# Tuning a nanobody against ribonuclease VapC

The target is the bacterial ribonuclease VapC: MENRRILIDTSILIDYYRKKDKEKTLLYKLIQNYKLSISTITEFEYIVGFQNKDLDFGYSFLKFVEILDFDSNCVRVSRRIYNDLKKENKLIELPDIFIAATALSNNLKLATFNIQHFERIKELNLIKSL

The starting nanobody, numbered sequentially along its chain: QVQLQESGGGLEQPGGSLRLSCATSGVSFNAFSIGWYRQAPGKQRELVATFFPGDSISYADFVEGRFTISRDNAKNTVYLQMNGLRPEDTAVYYCHALVKQSGTFDNTQYWGQGTQVTVSS

Co-folded model of the target and the binder:
Amino acid sequence: MENRRILIDTSILIDYYRKKDKEKTLLYKLIQNYKLSISTITEFEYIVGFQNKDLDFGYSFLKFVEILDFDSNCVRVSRRIYNDLKKENKLIELPDIFIAATALSNNLKLATFNIQHFERIKELNLIKSL
Amino acid sequence: QVQLQESGGGLEQPGGSLRLSCATSGVSFNAFSIGWYRQAPGKQRELVATFFPGDSISYADFVEGRFTISRDNAKNTVYLQMNGLRPEDTAVYYCHALVKQSGTFDNTQYWGQGTQVTVSS
Repeated sequence: MENRRILIDTSILIDYYRKKDKEKTLLYKLIQNYKLSISTITEFEYIVGFQNKDLDFGYSFLKFVEILDFDSNCVRVSRRIYNDLKKENKLIELPDIFIAATALSNNLKLATFNIQHFERIKELNLIKSL
Repeated sequence: QVQLQESGGGLEQPGGSLRLSCATSGVSFNAFSIGWYRQAPGKQRELVATFFPGDSISYADFVEGRFTISRDNAKNTVYLQMNGLRPEDTAVYYCHALVKQSGTFDNTQYWGQGTQVTVSS
């Protein structure tokens, strides 16, 4: 049951939003096979770009995904990821660390176009292909 | 709970028109997508046209402006108006919905039984 649940990052969501041909997006392929979730970090990165007049359209999609809170456990996991990457001089952007921590805290695989960033986090399970 | 029933298929001449209907039940506003696929003999099932959230519509490239998808939410019906029919449009046309299950975020695919469209050569 939980094996079908995945986290998508901001790159997957923005690709869906921007493409006119929604049926050609990775998101459309994933939602047919997986229960999709996003972090509140991805929620913010997605909605911050909308003007008030466009918010209803922006939110029209989000009712179809589970939104996972960035809680204190996510903070502890983020600190571990940050320290591990810093020690190896492989730091990535903080929002990506927070998204990875959300995936790990919920035992989820992550789908992303930013493979090179996220593969630096060795315990993180990435969706490699469909 | 979710039921999709197509109607309106038939035999038509090249250049002719048909209007397909898909009566829906149990779909409501929980459909991520609802629309039409087709399958010609010996070919893979392919998207024709579908609604996505926020009143977004997608059409396959082969439609070339000839088909129009529409819906009547009061009647729970999705339509496909097919104009300029060609022999290569001959196929079984299926209504398809990807529906969020109530109380979860599982999305389940539902298919109708299909309606045959035949365009004579």

Every structure and outcome here was computed, not measured in an assay.

## Mutant 1: F52I+D106P

For F52I+D106P, predicted binding was far weaker than the starting design's. The nanobody's F52, in CDR2, had rested against target K22, E23 and Y28, while D106, in CDR3, formed a salt bridge with target K35. The mutant could not be placed reliably. Losing the ring, losing the charge or constraining the loop with proline could each have been responsible.

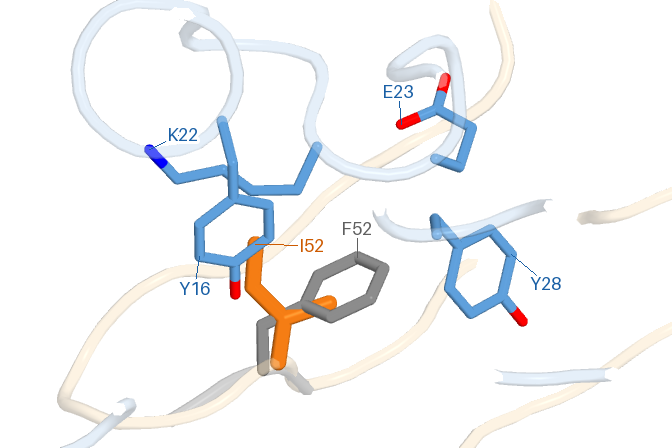
F52I overlaid on the earlier pose near target K22, E23 and Y28, with the old side chain gray, the new one orange and target residues blue. Only one of the repeated predictions is pictured each time, with dashes for its possible hydrogen bonds; only those that persist from model to model count as bonds in the text.

## Mutant 2: P53M+K100H

Modelled with the target, P53M+K100H seemed about as good a binder as the starting design. In CDR2, methionine kept proline's contacts with target S60 and F64 and also reached F61. In CDR3, histidine stayed against target F64 and hydrogen-bonded to the backbone of K63. Neighboring contacts came and went, perhaps cancelling out, and neither substitution was kept.

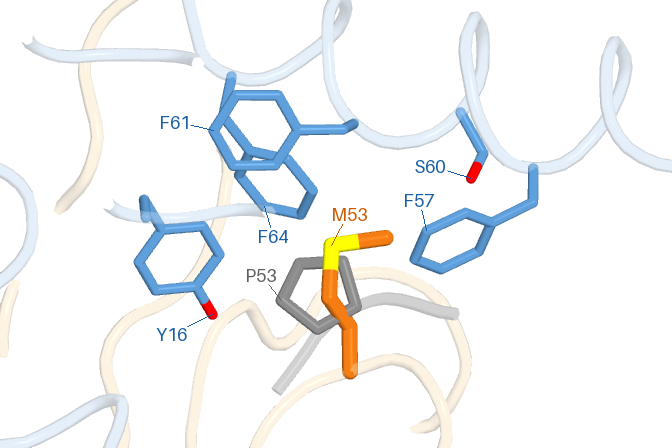
P53M beside target S60, F61 and F64.

## Mutant 3: S56K+L98I

S56K+L98I appeared to hurt predicted binding badly. In CDR2, S56 had grazed target K22 and F57, while L98 in CDR3 lay against target I31 and Q32. No dependable pose emerged. The new lysine may have repelled target K22, or isoleucine's branch near the backbone may have fitted poorly.

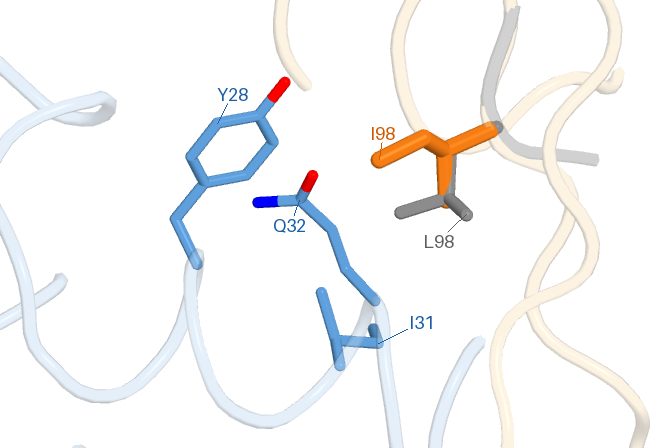
L98I overlaid on the earlier pose near target Y28, I31 and Q32.

## Mutant 4: S33A+F105Y

With S33A+F105Y, predicted affinity rose, and this mutant became the current lead. In CDR1, serine had only brushed target Y28, whereas alanine packed against it, plausibly because a methyl group suits an aromatic surface. In CDR3, tyrosine kept phenylalanine's contacts with target F64, V65 and E66 but lost K35 and K63, which offered no obvious explanation for a gain. Neither substitution could be credited alone.

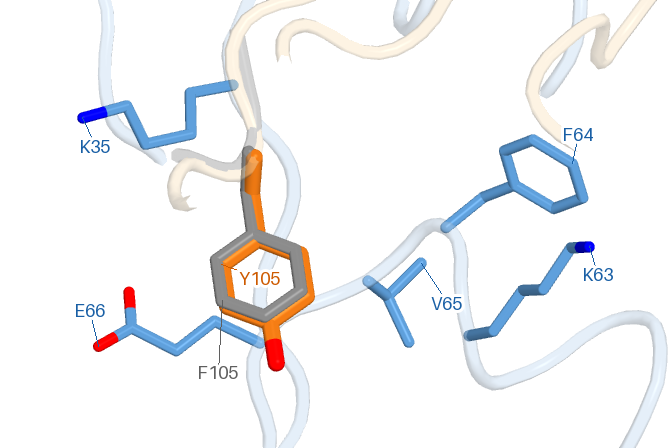
F105Y beside target K35, K63, F64, V65 and E66.

## Mutant 5: F29E+N30Y

We'd expect F29E+N30Y to bind on par with the current lead. In CDR1, F29's backbone had hydrogen-bonded to target K63, but glutamate only skimmed K63 and F64. Tyrosine at 30 made as little contact with target F64 as asparagine had. The salt bridge from binder D106 to target K35 also disappeared, at no apparent net cost.

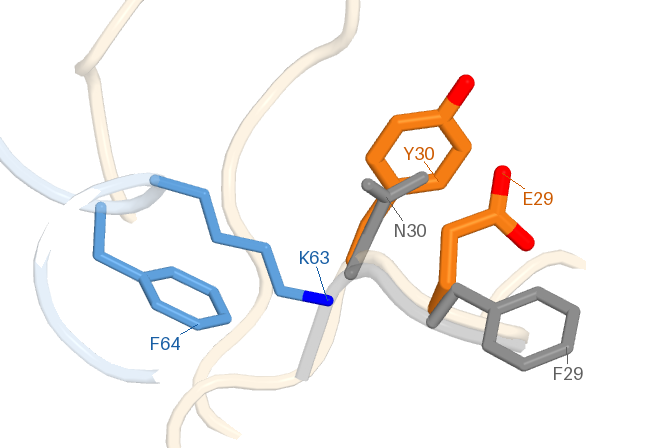
F29E+N30Y near target K63 and F64.

## Mutant 6: N107H

In the modelled complex, N107H looked like a stronger binder, and it joined S33A+F105Y in the current lead. Asparagine at this CDR3 position had packed against target I31, and histidine reached both I31 and F64. Its flat ring probably covered these hydrophobic helix residues better than a small amide could.

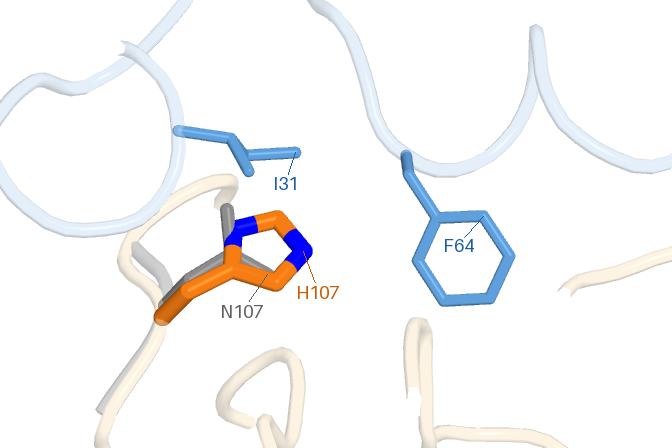
N107H beside target I31 and F64.

## Mutant 7: S58R+Y105W

S58R+Y105W came out roughly neutral for predicted binding. In CDR2, S58 had hydrogen-bonded to target E23 and the backbone of K20 and K22. Arginine traded those bonds for salt bridges with target D21 and E23, but also approached the like-charged K24, which may have offset any benefit. Tryptophan retained tyrosine's contacts with target F64, V65 and E66 and added K35. The lead stood.

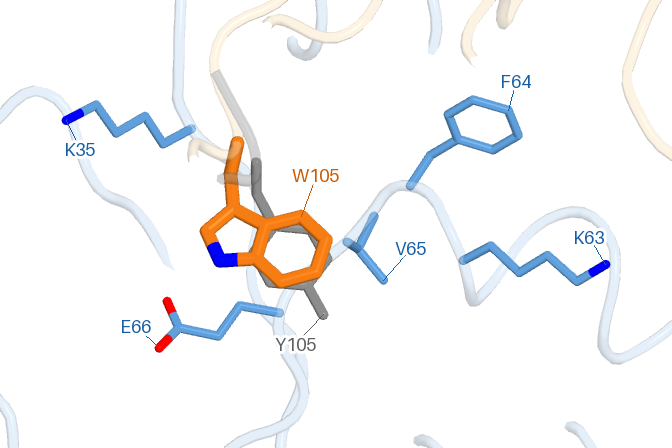
Y105W beside target K35, F64, V65 and E66.

## Mutant 8: Y105R+D106Y

Under Y105R+D106Y, predicted affinity fell sharply. Arginine left the F64, V65 and E66 patch of the target and only grazed Y34 and K35. Position 106, previously in slight contact with target K35, now packed against Q32, N33 and Y34. The nanobody shifted, losing contacts from A33, P53 and S58 as well. The ring at 105 may have been anchoring the pose, though the bulky newcomer at 106 could also have pulled it away.

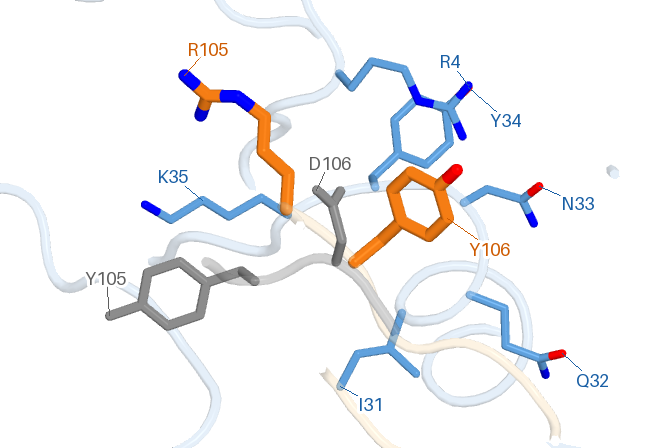
Y105R+D106Y near target Q32, N33, Y34 and K35, with the old binder overlaid on the new pose.

## Mutant 9: N30D+Y105K

For N30D+Y105K, expected binding was much weaker than the current lead's. Aspartate turned a marginal CDR1 position into a salt bridge with target K63. Lysine touched target K35 and V65 and hydrogen-bonded to the K63 backbone, but gave up F64 and E66. Binder A33, P53 and K100 also lost packing. The new polar contacts apparently could not replace that surface, and a positive charge may be unwelcome between target K35 and K63.

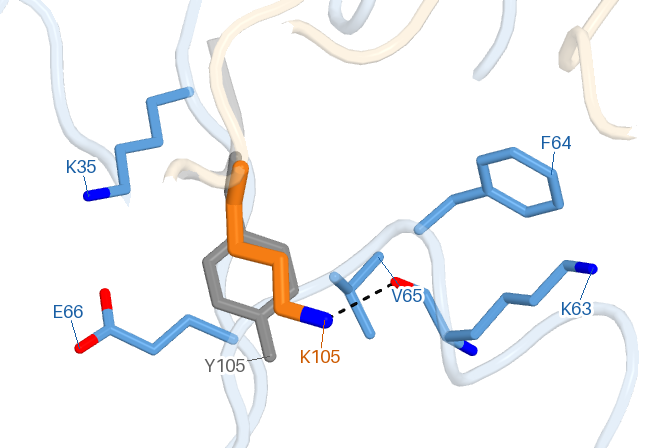
Y105K beside target K35, K63, F64, V65 and E66.

## Mutant 10: S58Y+D106Q

As modelled, S58Y+D106Q seemed a far poorer binder. S58 had been hydrogen-bonded to target K20, K22 and E23, while D106 only brushed K35. The mutant had no trustworthy pose, so contacts could not explain the drop. A rigid ring might crowd the target loop where flexible arginine had fitted, but D106Q could not be ruled out.

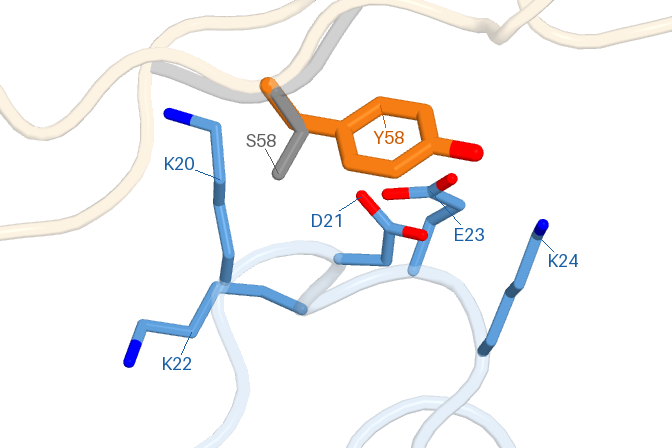
S58Y overlaid on the earlier pose near target K20, D21, K22 and E23.

## Mutant 11: F29D+Y59L

F29D+Y59L appeared to help predicted binding, and both substitutions entered the current lead. Position 29 exchanged its backbone hydrogen bond to target K63 for a salt bridge with that lysine. In CDR2, Y59 had scarcely reached target D21, and leucine made no consistent contact. The charge pair was the more visible explanation, although Y59L may have contributed indirectly.

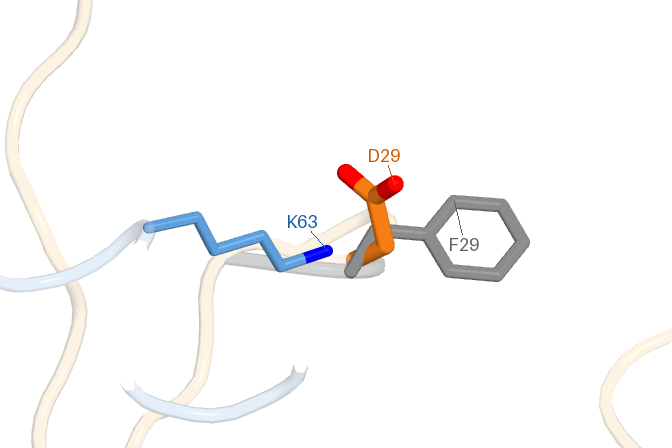
F29D beside target K63.

## Mutant 12: D29E+Y105M

With D29E+Y105M, predicted affinity decreased. Glutamate lost aspartate's salt bridge to target K63, leaving a backbone hydrogen bond, so side-chain length seemed to matter as well as charge. Methionine kept tyrosine's packing against target K35, F64 and V65 but not E66. Binder K100 gained a hydrogen bond to the target's K63 backbone, evidently too little to compensate, and the lead was retained.

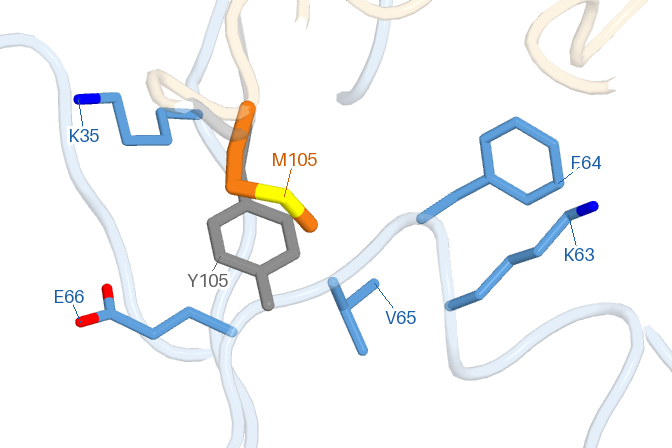
Y105M beside target K35, F64, V65 and E66.

## Mutant 13: D106S

We'd expect D106S to bind about as well as the current lead. Aspartate formed a salt bridge with target K35 in that design, whereas serine hardly reached it. The bridge therefore looked dispensable, and the earlier drops involving position 106 probably reflected more than a lost charge. D106 stayed.

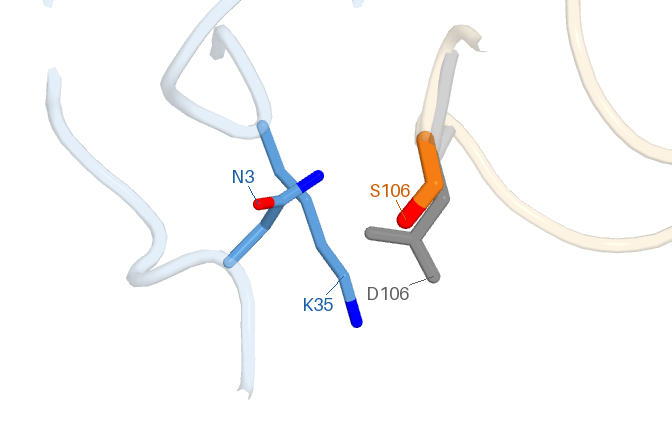
D106S near target N3 and K35.

## Mutant 14: F32L+S56D

In complex with the target, F32L+S56D was predicted to be no different as a binder. In CDR1, leucine kept phenylalanine's contacts with target Y28, I31, F61 and F64 but lost Y16 and L27. Aspartate at 56 turned glancing contacts into a salt bridge with target K22 and packing against F57, while binder S58 lost its bonds to the target backbone. Gains and losses may have balanced, and neither substitution was kept.

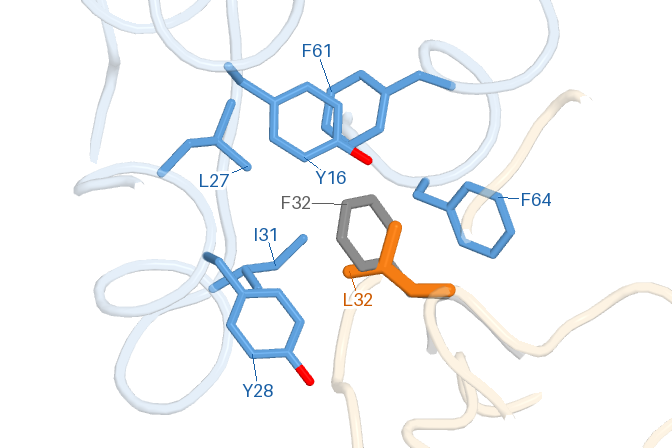
F32L among target Y16, L27, Y28, I31, F61 and F64.

## Mutant 15: S58R+Y105M

S58R+Y105M seemed to leave predicted binding much as it was, so the lead held. Arginine again replaced serine's hydrogen bonds with salt bridges to target D21 and E23, close to K24. Methionine retained only target F64 and V65. Its tolerance here pointed toward D29E as the cost in mutant 12, unless arginine was masking a loss.

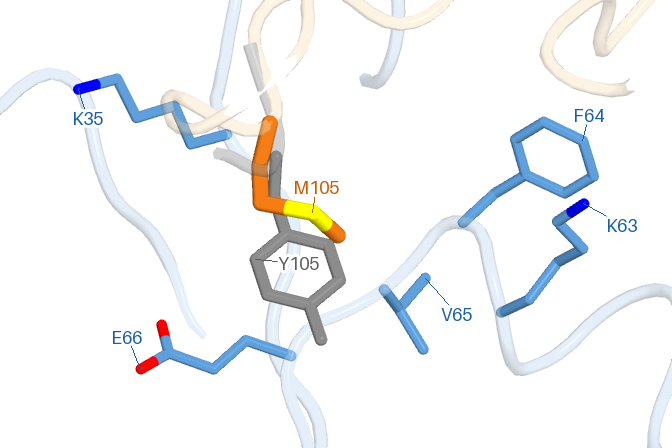
Y105M near target K35, F64, V65 and E66.

## Mutant 16: Q109N

With Q109N, predicted affinity stayed put. Both amides at this CDR3 position hydrogen-bonded to target Q32, so the shorter side chain apparently did the same job. Q109 remained.

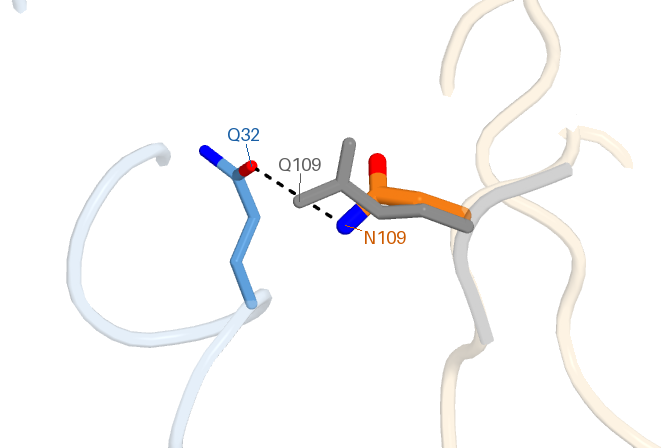
Q109N beside target Q32.

## Mutant 17: Y105F

For Y105F, expected binding was on par with the current lead's. Phenylalanine kept target F64, V65 and E66, losing only K35, which suggested that the hydroxyl added little. That hinted at S33A as the useful half of mutant 4, though the surrounding sequence had since changed. Tyrosine stayed.

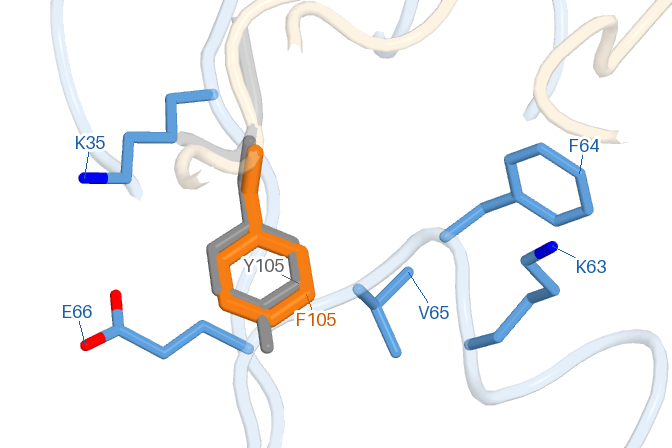
Y105F beside target K35, F64, V65 and E66.

## What the target wants from a binder

The best design was mutant 11, carrying F29D+S33A+Y59L+F105Y+N107H. Its modelled interface was confident, and it was predicted to bind far better than the starting nanobody.

Its sequence: QVQLQESGGGLEQPGGSLRLSCATSGVSDNAFAIGWYRQAPGKQRELVATFFPGDSISLADFVEGRFTISRDNAKNTVYLQMNGLRPEDTAVYYCHALVKQSGTYDHTQYWGQGTQVTVSS

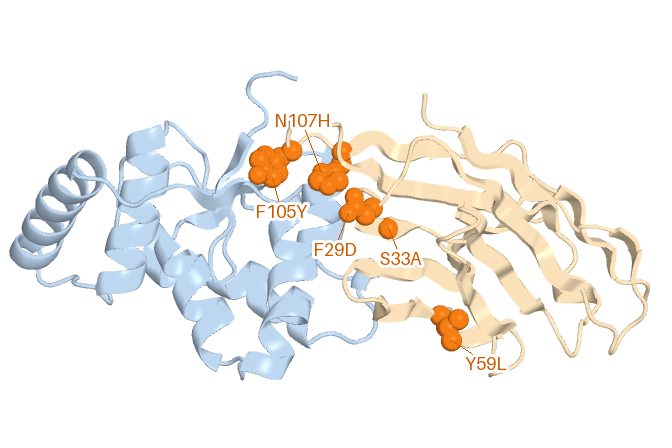
The final complex, with the target pale blue, the binder pale orange and side chains that differ from the start as orange spheres.

Above all, the predictions favor covering the target's hydrophobic helix surface around Y28, I31, F61 and F64. Binder F32 sits at its center, supported by A33, F52, P53, L98 and K100. Histidine at 107, spanning target I31 and F64, was the only gain traced to a single substitution. Position 105 appears to want a large, uncharged side chain over target F64 and V65, with an aromatic ring the safest choice.

Around that core, the predictions favor aspartate over glutamate at 29 for pairing with target K63, serine or arginine at 58 for the region around target E23, and an amide at 109 for target Q32. The salt bridge from 106 to target K35 appears optional.

They argue against lysine or arginine at 105. F52I, S56K, S58Y, L98I and proline, glutamine or tyrosine at 106 also deserve caution, although each appeared only in a pair and cannot be blamed alone. Across these models, a new salt bridge was no guarantee of a gain, especially when packing was lost elsewhere.